# Reading a nanobody interface, side chain by side chain

Our target was a bacterial protein containing a group II intron maturase-specific domain: MSKAALKSMRQKIRTLRVRTRTELSLGEIAKWLNPIINGWLAYYGCYTRSALYGLCRHVNMTLVRWARRKFKPLRQHKIKAMLFLAKIADQYPNLFAHWRAGMIGAFA

Our starting binder was this nanobody: EVQLVESGGGLVQAGGSLRLFCAASGFTLSGLRMAWLRQAPGKRREWVALIGSDGSTNYADSVKDRFTISRDNAKNTVSLQMNSLKPEDTAIYFCARVFANFVVLWGQGTQVTVSS

The site was largely helical. The target offered hydrophobic surface around Leu85, Ala86, Trp99, Ile104 and Phe107, with polar partners in Arg57, Asn60 and Asp90. The nanobody met it mainly through CDR3, the third of its binding loops. Numbering runs sequentially along each chain and follows no antibody scheme.

Keep in mind that every structure and binding effect here was computed, and none was measured in a laboratory.

## CDR2 and the middle of CDR3

We began with S53Y in CDR2, where serine lay against target Asp90 and hydrogen-bonded to its backbone. The predicted effect was negative. No reliable bound arrangement emerged, so we could only suspect that the ring was too bulky for the serine's place.

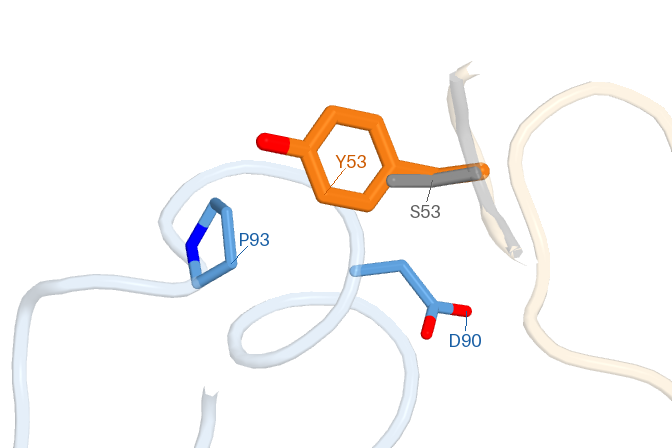
S53Y laid onto the earlier pose near target Asp90 and Pro93, with the old side chain gray, the new one orange and target residues blue. Each close-up shows one of several predicted models, with close polar atoms joined by dashes; a bond that most other predictions lack is treated as absent in the text.

Again from the starting design, F102M replaced a CDR3 ring that touched target Arg57, Asn60, Met61 and Met82. It ranked better and became the best design so far. Methionine kept those neighbors, while binder Ala100 lost contact with target Trp99. The contacts did not explain the gain, though a flexible chain may have fitted more easily.

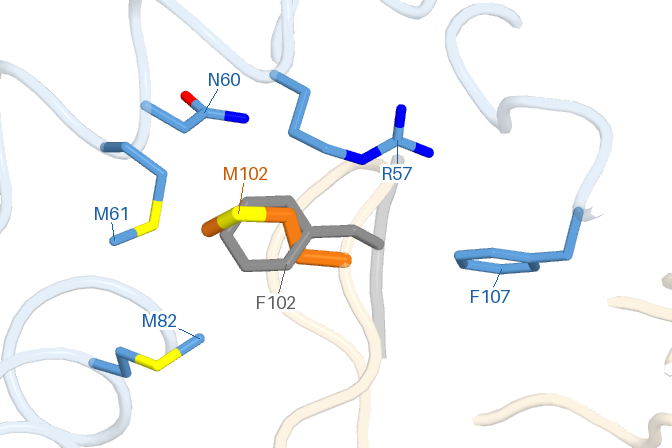
F102M among target Arg57, Asn60, Met61 and Met82.

Next came L50K, at a CDR2 leucine resting on target Ile104. This was a far poorer predicted binder, and leucine stayed. The variant had no dependable pose, plausibly because burying a charge against a hydrophobic side chain is costly.

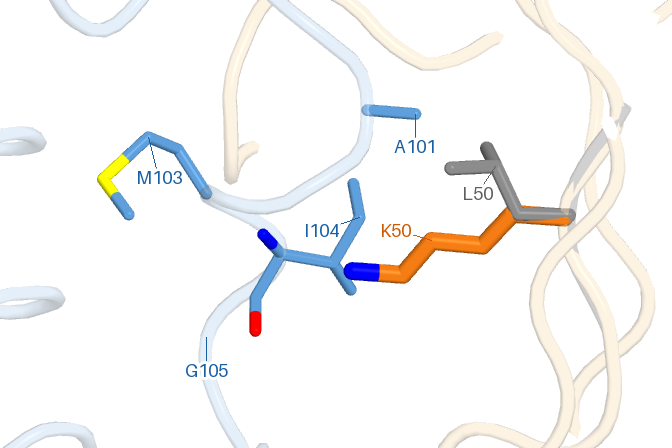
L50K overlaid on the earlier pose, beside target Met103 and Ile104.

## The CDR3 loop and its surroundings

Now consider L50I/Y59N/V98Q/N101F. In CDR2, Leu50 touched target Ile104 and Tyr59 had no steady partner. In CDR3, Val98 grazed target Ala86, while Asn101 lay against target Arg57 and hydrogen-bonded to the target's Asn60 and Tyr53 backbone. The set was predicted to stabilize the complex, and all of it was carried forward.

Phe101 now nestled against target Tyr53, Cys56, His98 and their neighbors, its backbone bonding to target Arg57 and Gly102. Gln98 bonded to the backbone of target Gly102 and Met103, and Ile50 also reached target Phe107. Burial of the new ring was an attractive explanation, but no change was tested alone.

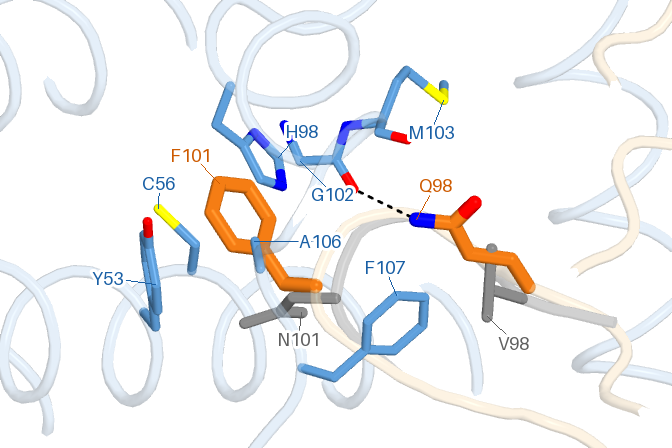
N101F and V98Q with target Tyr53, Cys56, His98, Gly102 and Met103.

Q98V/F99L/A100G/F101N altered that same glutamine and ring, plus the residues between them. Phe99 sat among target Asn60, Leu85, Ala86, Ala89 and Trp99, and Ala100 touched target Trp99 and Gly102, its backbone bonding to Asn60. The variant ranked far worse and was dropped. Leu99 kept most of its neighbors, but Val98 and Gly100 made little contact, and Asn101 no longer reached target Cys56 or His98. The loop had probably loosened along its length.

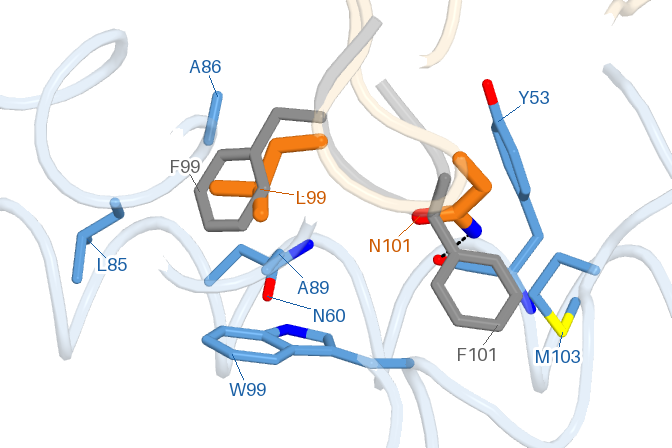
F101N and F99L with target Tyr53, Asn60, Leu85 and Trp99.

In L32R/N58Q/F99L/F101P, both embedded CDR3 rings changed, along with Leu32, which brushed target Lys87 and Asp90, and Asn58, which brushed target Ile104. The predicted effect was strongly negative, and the binder could not be placed reliably. Lost aromatic packing, or proline's constraint on the backbone, may have been responsible.

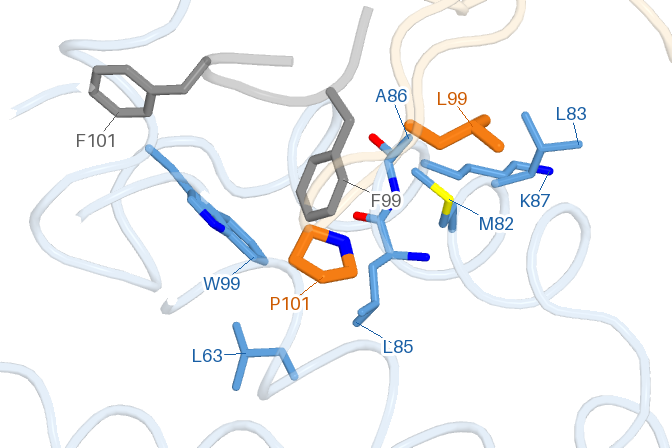
F101P and F99L superimposed on the earlier pose, near target Leu85, Ala86 and Trp99.

The next step was I50L/A100G/F101N/V103N. Ile50 and Val103 both leaned on target Phe107, Ala100 on target Trp99, and Phe101 on the patch around target Cys56. We got a much poorer predicted binder with no settled pose. Trading hydrophobic side chains for amides while adding a flexible glycine could have undermined the loop.

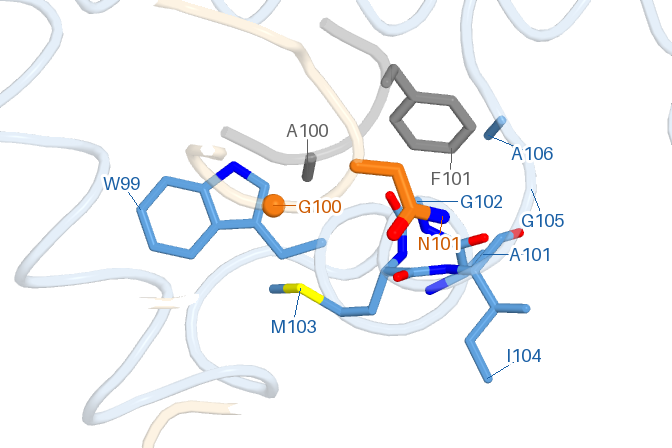
F101N and A100G laid onto the earlier pose, near target Trp99, Gly102 and Met103.

What about R97L/Q98T/A100E/F101I? Arg97 touched target Ala86 and formed a salt bridge with Asp90, while the other three residues all contacted target Gly102 and nearby surface. It ranked worse and was set aside. Ile101 still covered target Tyr53 and Cys56, and Glu100 bonded to target Asn60. But the salt bridge disappeared, as did the hydrogen bonds of binder Gln98 and Arg33, which perhaps outweighed the new contacts.

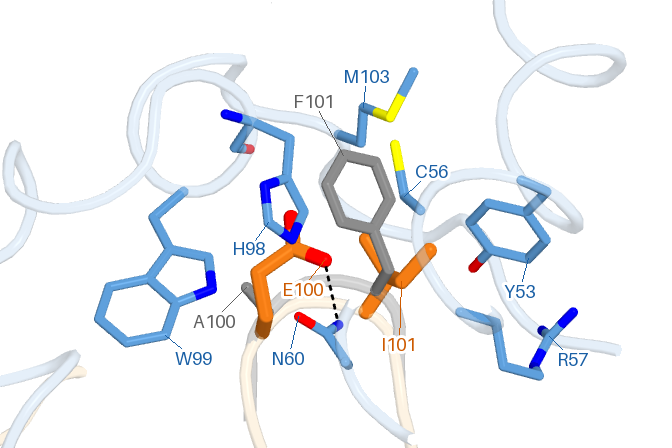
F101I and A100E with target Tyr53, Cys56, Asn60 and Trp99.

A35W/I50K/Q98Y/F101I involved Ala35 in CDR1, which skimmed target Phe107, and Ile50 and Gln98, which lay against it. Phe101, beside target Cys56, changed again. The combination was predicted to destabilize the complex severely. With no trustworthy pose, crowding from the new rings and the charge at position 50 were only guesses at the cause.

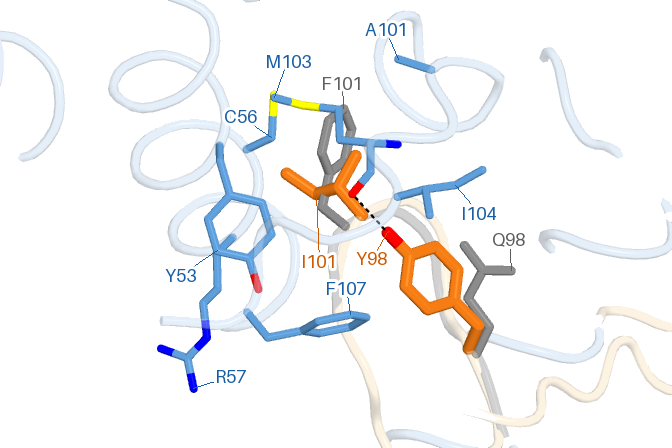
F101I and Q98Y with target Tyr53, Cys56, Met103 and Phe107.

## Around target Asp90, Ala86 and Phe107

L32A/V103A shortened two side chains: Leu32, at the fringe of target Lys87 and Asp90, and Val103, against target Phe107. This was a better predicted binder, and it became the best design so far. Ala32 only grazed Asp90, and Ala103 had no steady contact. Elsewhere, Arg97 gained target Leu83 and Phe101 gained target Asn60, although binder Arg33, Gln98 and Ala100 lost hydrogen bonds. Trimming may have let the loops settle differently, but the contacts gave no clear explanation.

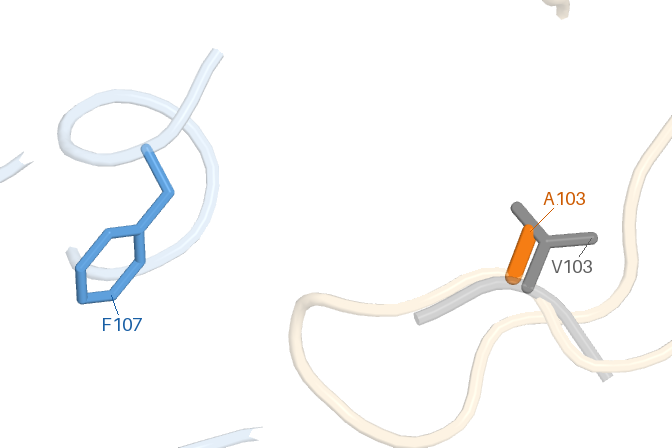
V103A beside target Phe107.

From there, S53R/F99W enlarged the serine bonded to target Asp90 and the ring beside target Leu85, Ala86 and Ala89. The predicted effect was negative, so neither change was kept. Arg53 touched target Asp90 and Gln91 without the hydrogen bond. The new tryptophan reached target Val64 and Met82 but left Ala89, and binder Phe101 lost target Arg57 and Asn60. Extra bulk may have shifted the fit.

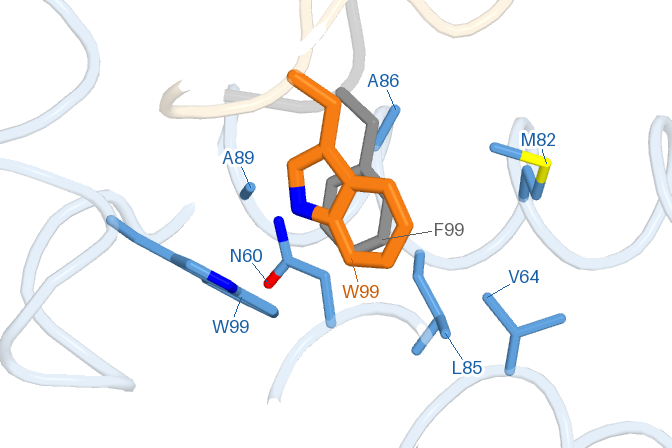
F99W among target Asn60, Val64, Met82, Ala86 and Ala89.

Then came Q98I alone, at a glutamine that by now only brushed target Ala86. The ranking was essentially unchanged, and glutamine stayed. Isoleucine merely skirted target Ala86 and Asp90, suggesting that this side chain contributed little in this design.

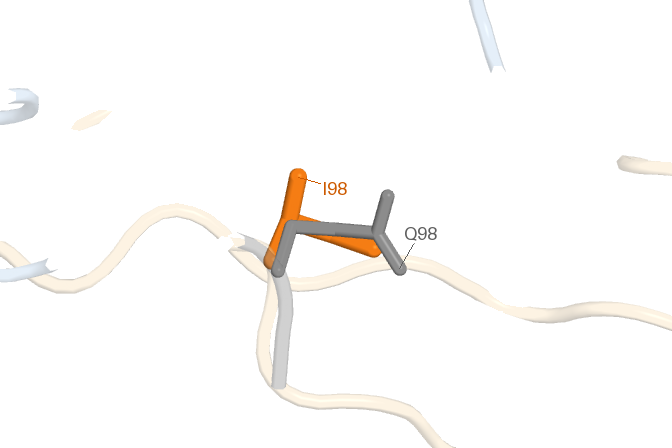
Q98I, with no target residue close enough to be drawn.

## The surface around target Cys56 and Trp99

G31R/A100T/F101L/V104D changed Gly31, which grazed target Asp90, Ala100 on target Trp99, and Val104 on target Met82. It also replaced Phe101, now surrounded by target Tyr53, Cys56, Arg57, Asn60, His98, Met103 and Phe107. It ranked far below the best design so far and found no convincing pose. Losing the ring and putting a charge beside target Met82 were both plausible costs.

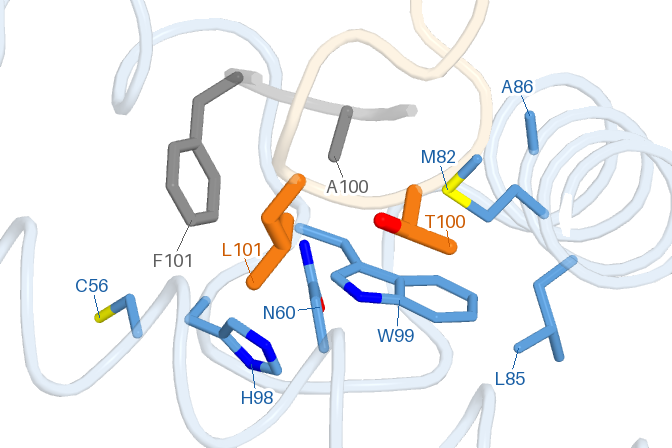
F101L and A100T overlaid on the earlier pose, near target Cys56, Asn60, His98 and Trp99.

A32L/I50L/F101N/M102F restored four starting residues. Beforehand, Ala32 skimmed target Asp90, Ile50 touched target Ile104, Phe101 occupied its patch, and Met102 lay along target Arg57, Asn60 and Met61. The prediction was a large destabilization. Leu50 had no steady contact, Phe102 exchanged target Met61 for Tyr53, and Asn101 held only target Phe107, through packing and a backbone hydrogen bond. Vacating the patch probably contributed.

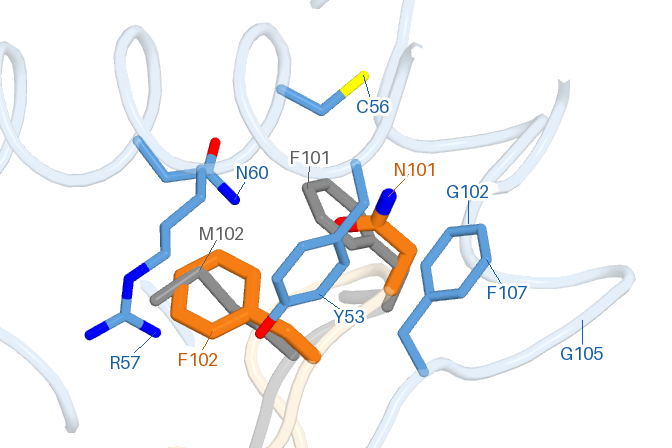
F101N and M102F with target Tyr53, Arg57, Asn60 and Phe107.

In R33D/I50L/F99E/F101Y, the outgoing Arg33 bonded through its backbone to target Asp90 and, like Ile50, touched target Ile104. The two rings lay by target Trp99 and Cys56, respectively. The result was a far poorer predicted binder whose placement was uncertain. An acid near Asp90 and another in a hydrophobic hollow seemed likely liabilities, so we learned little about tyrosine itself.

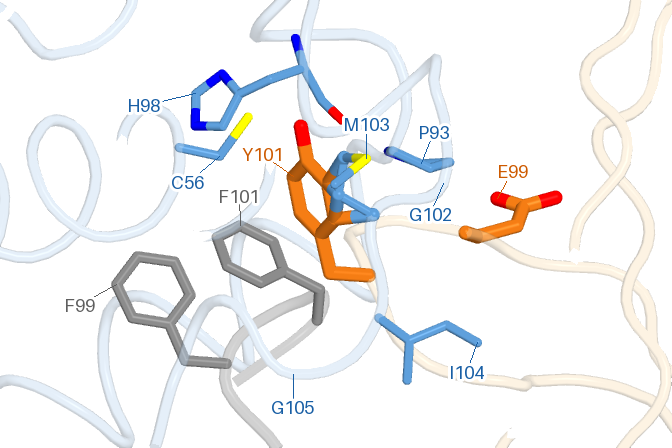
F101Y and F99E with target Cys56, His98, Met103 and Ile104.

S53W/R97K/F99Y/F101Q changed the serine and arginine that engaged target Asp90, together with those same rings. The predicted effect was heavily negative, with no credible pose to inspect. The polar contacts and the aromatic packing may both have suffered.

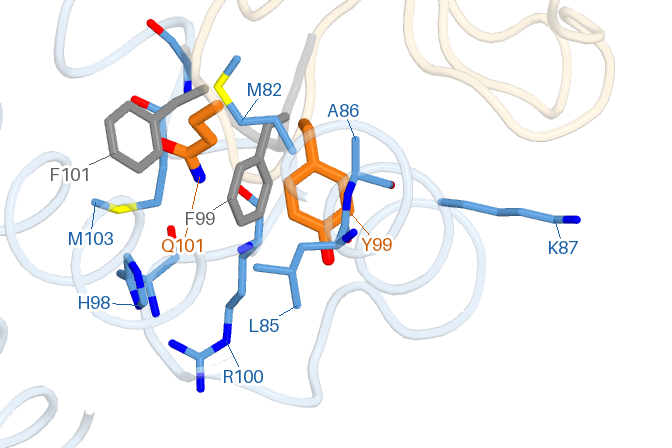
F101Q and F99Y laid onto the earlier pose, near target Leu85, Ala86, His98 and Met103.

## The whole interface

The overall best design carried L32A/L50I/Y59N/V98Q/N101F/F102M/V103A. It ranked far better than the start, and its interface was predicted with confidence.

Here is its sequence: EVQLVESGGGLVQAGGSLRLFCAASGFTLSGARMAWLRQAPGKRREWVAIIGSDGSTNNADSVKDRFTISRDNAKNTVSLQMNSLKPEDTAIYFCARQFAFMAVLWGQGTQVTVSS

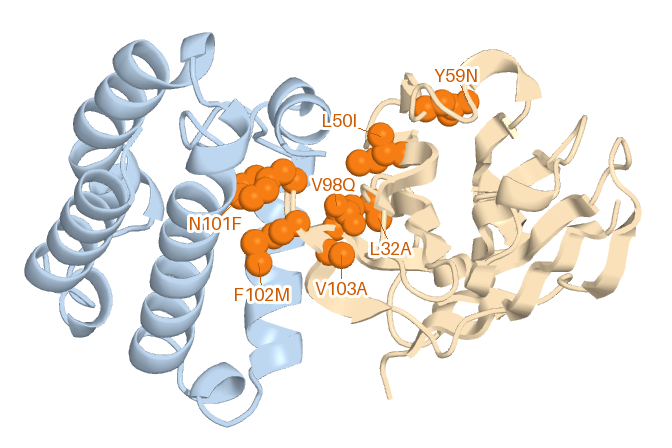
The final complex, with the target pale blue, the binder pale orange and side chains that differ from the start as orange spheres.

So what did this target want? The predictions favored a hydrophobic CDR3 core, with Phe99 against target Leu85, Ala86 and Trp99, and Phe101 against target Tyr53, Cys56 and His98. Every variant that replaced either ring ranked worse, though always with other changes present. At position 102, a direct comparison favored methionine over phenylalanine.

Around that core, the favored design met target Asp90 with a small hydrogen-bonding Ser53, a positively charged Arg97 and the backbone of Arg33. Hydrophobic Trp47 and Ile50 covered target Ile104, while Val2 and Val104 rested on target Leu83 and Met82. Alanines at binder positions 32 and 103 were favored as a pair, and position 98 accepted glutamine or isoleucine.

The predictions argued most directly against lysine at binder position 50 and a bulky residue at 53. More tentatively, because the evidence came from combined changes, they disfavored acidic residues near the target's Asp90 or its hydrophobic surface, and glycine or proline in the middle of CDR3.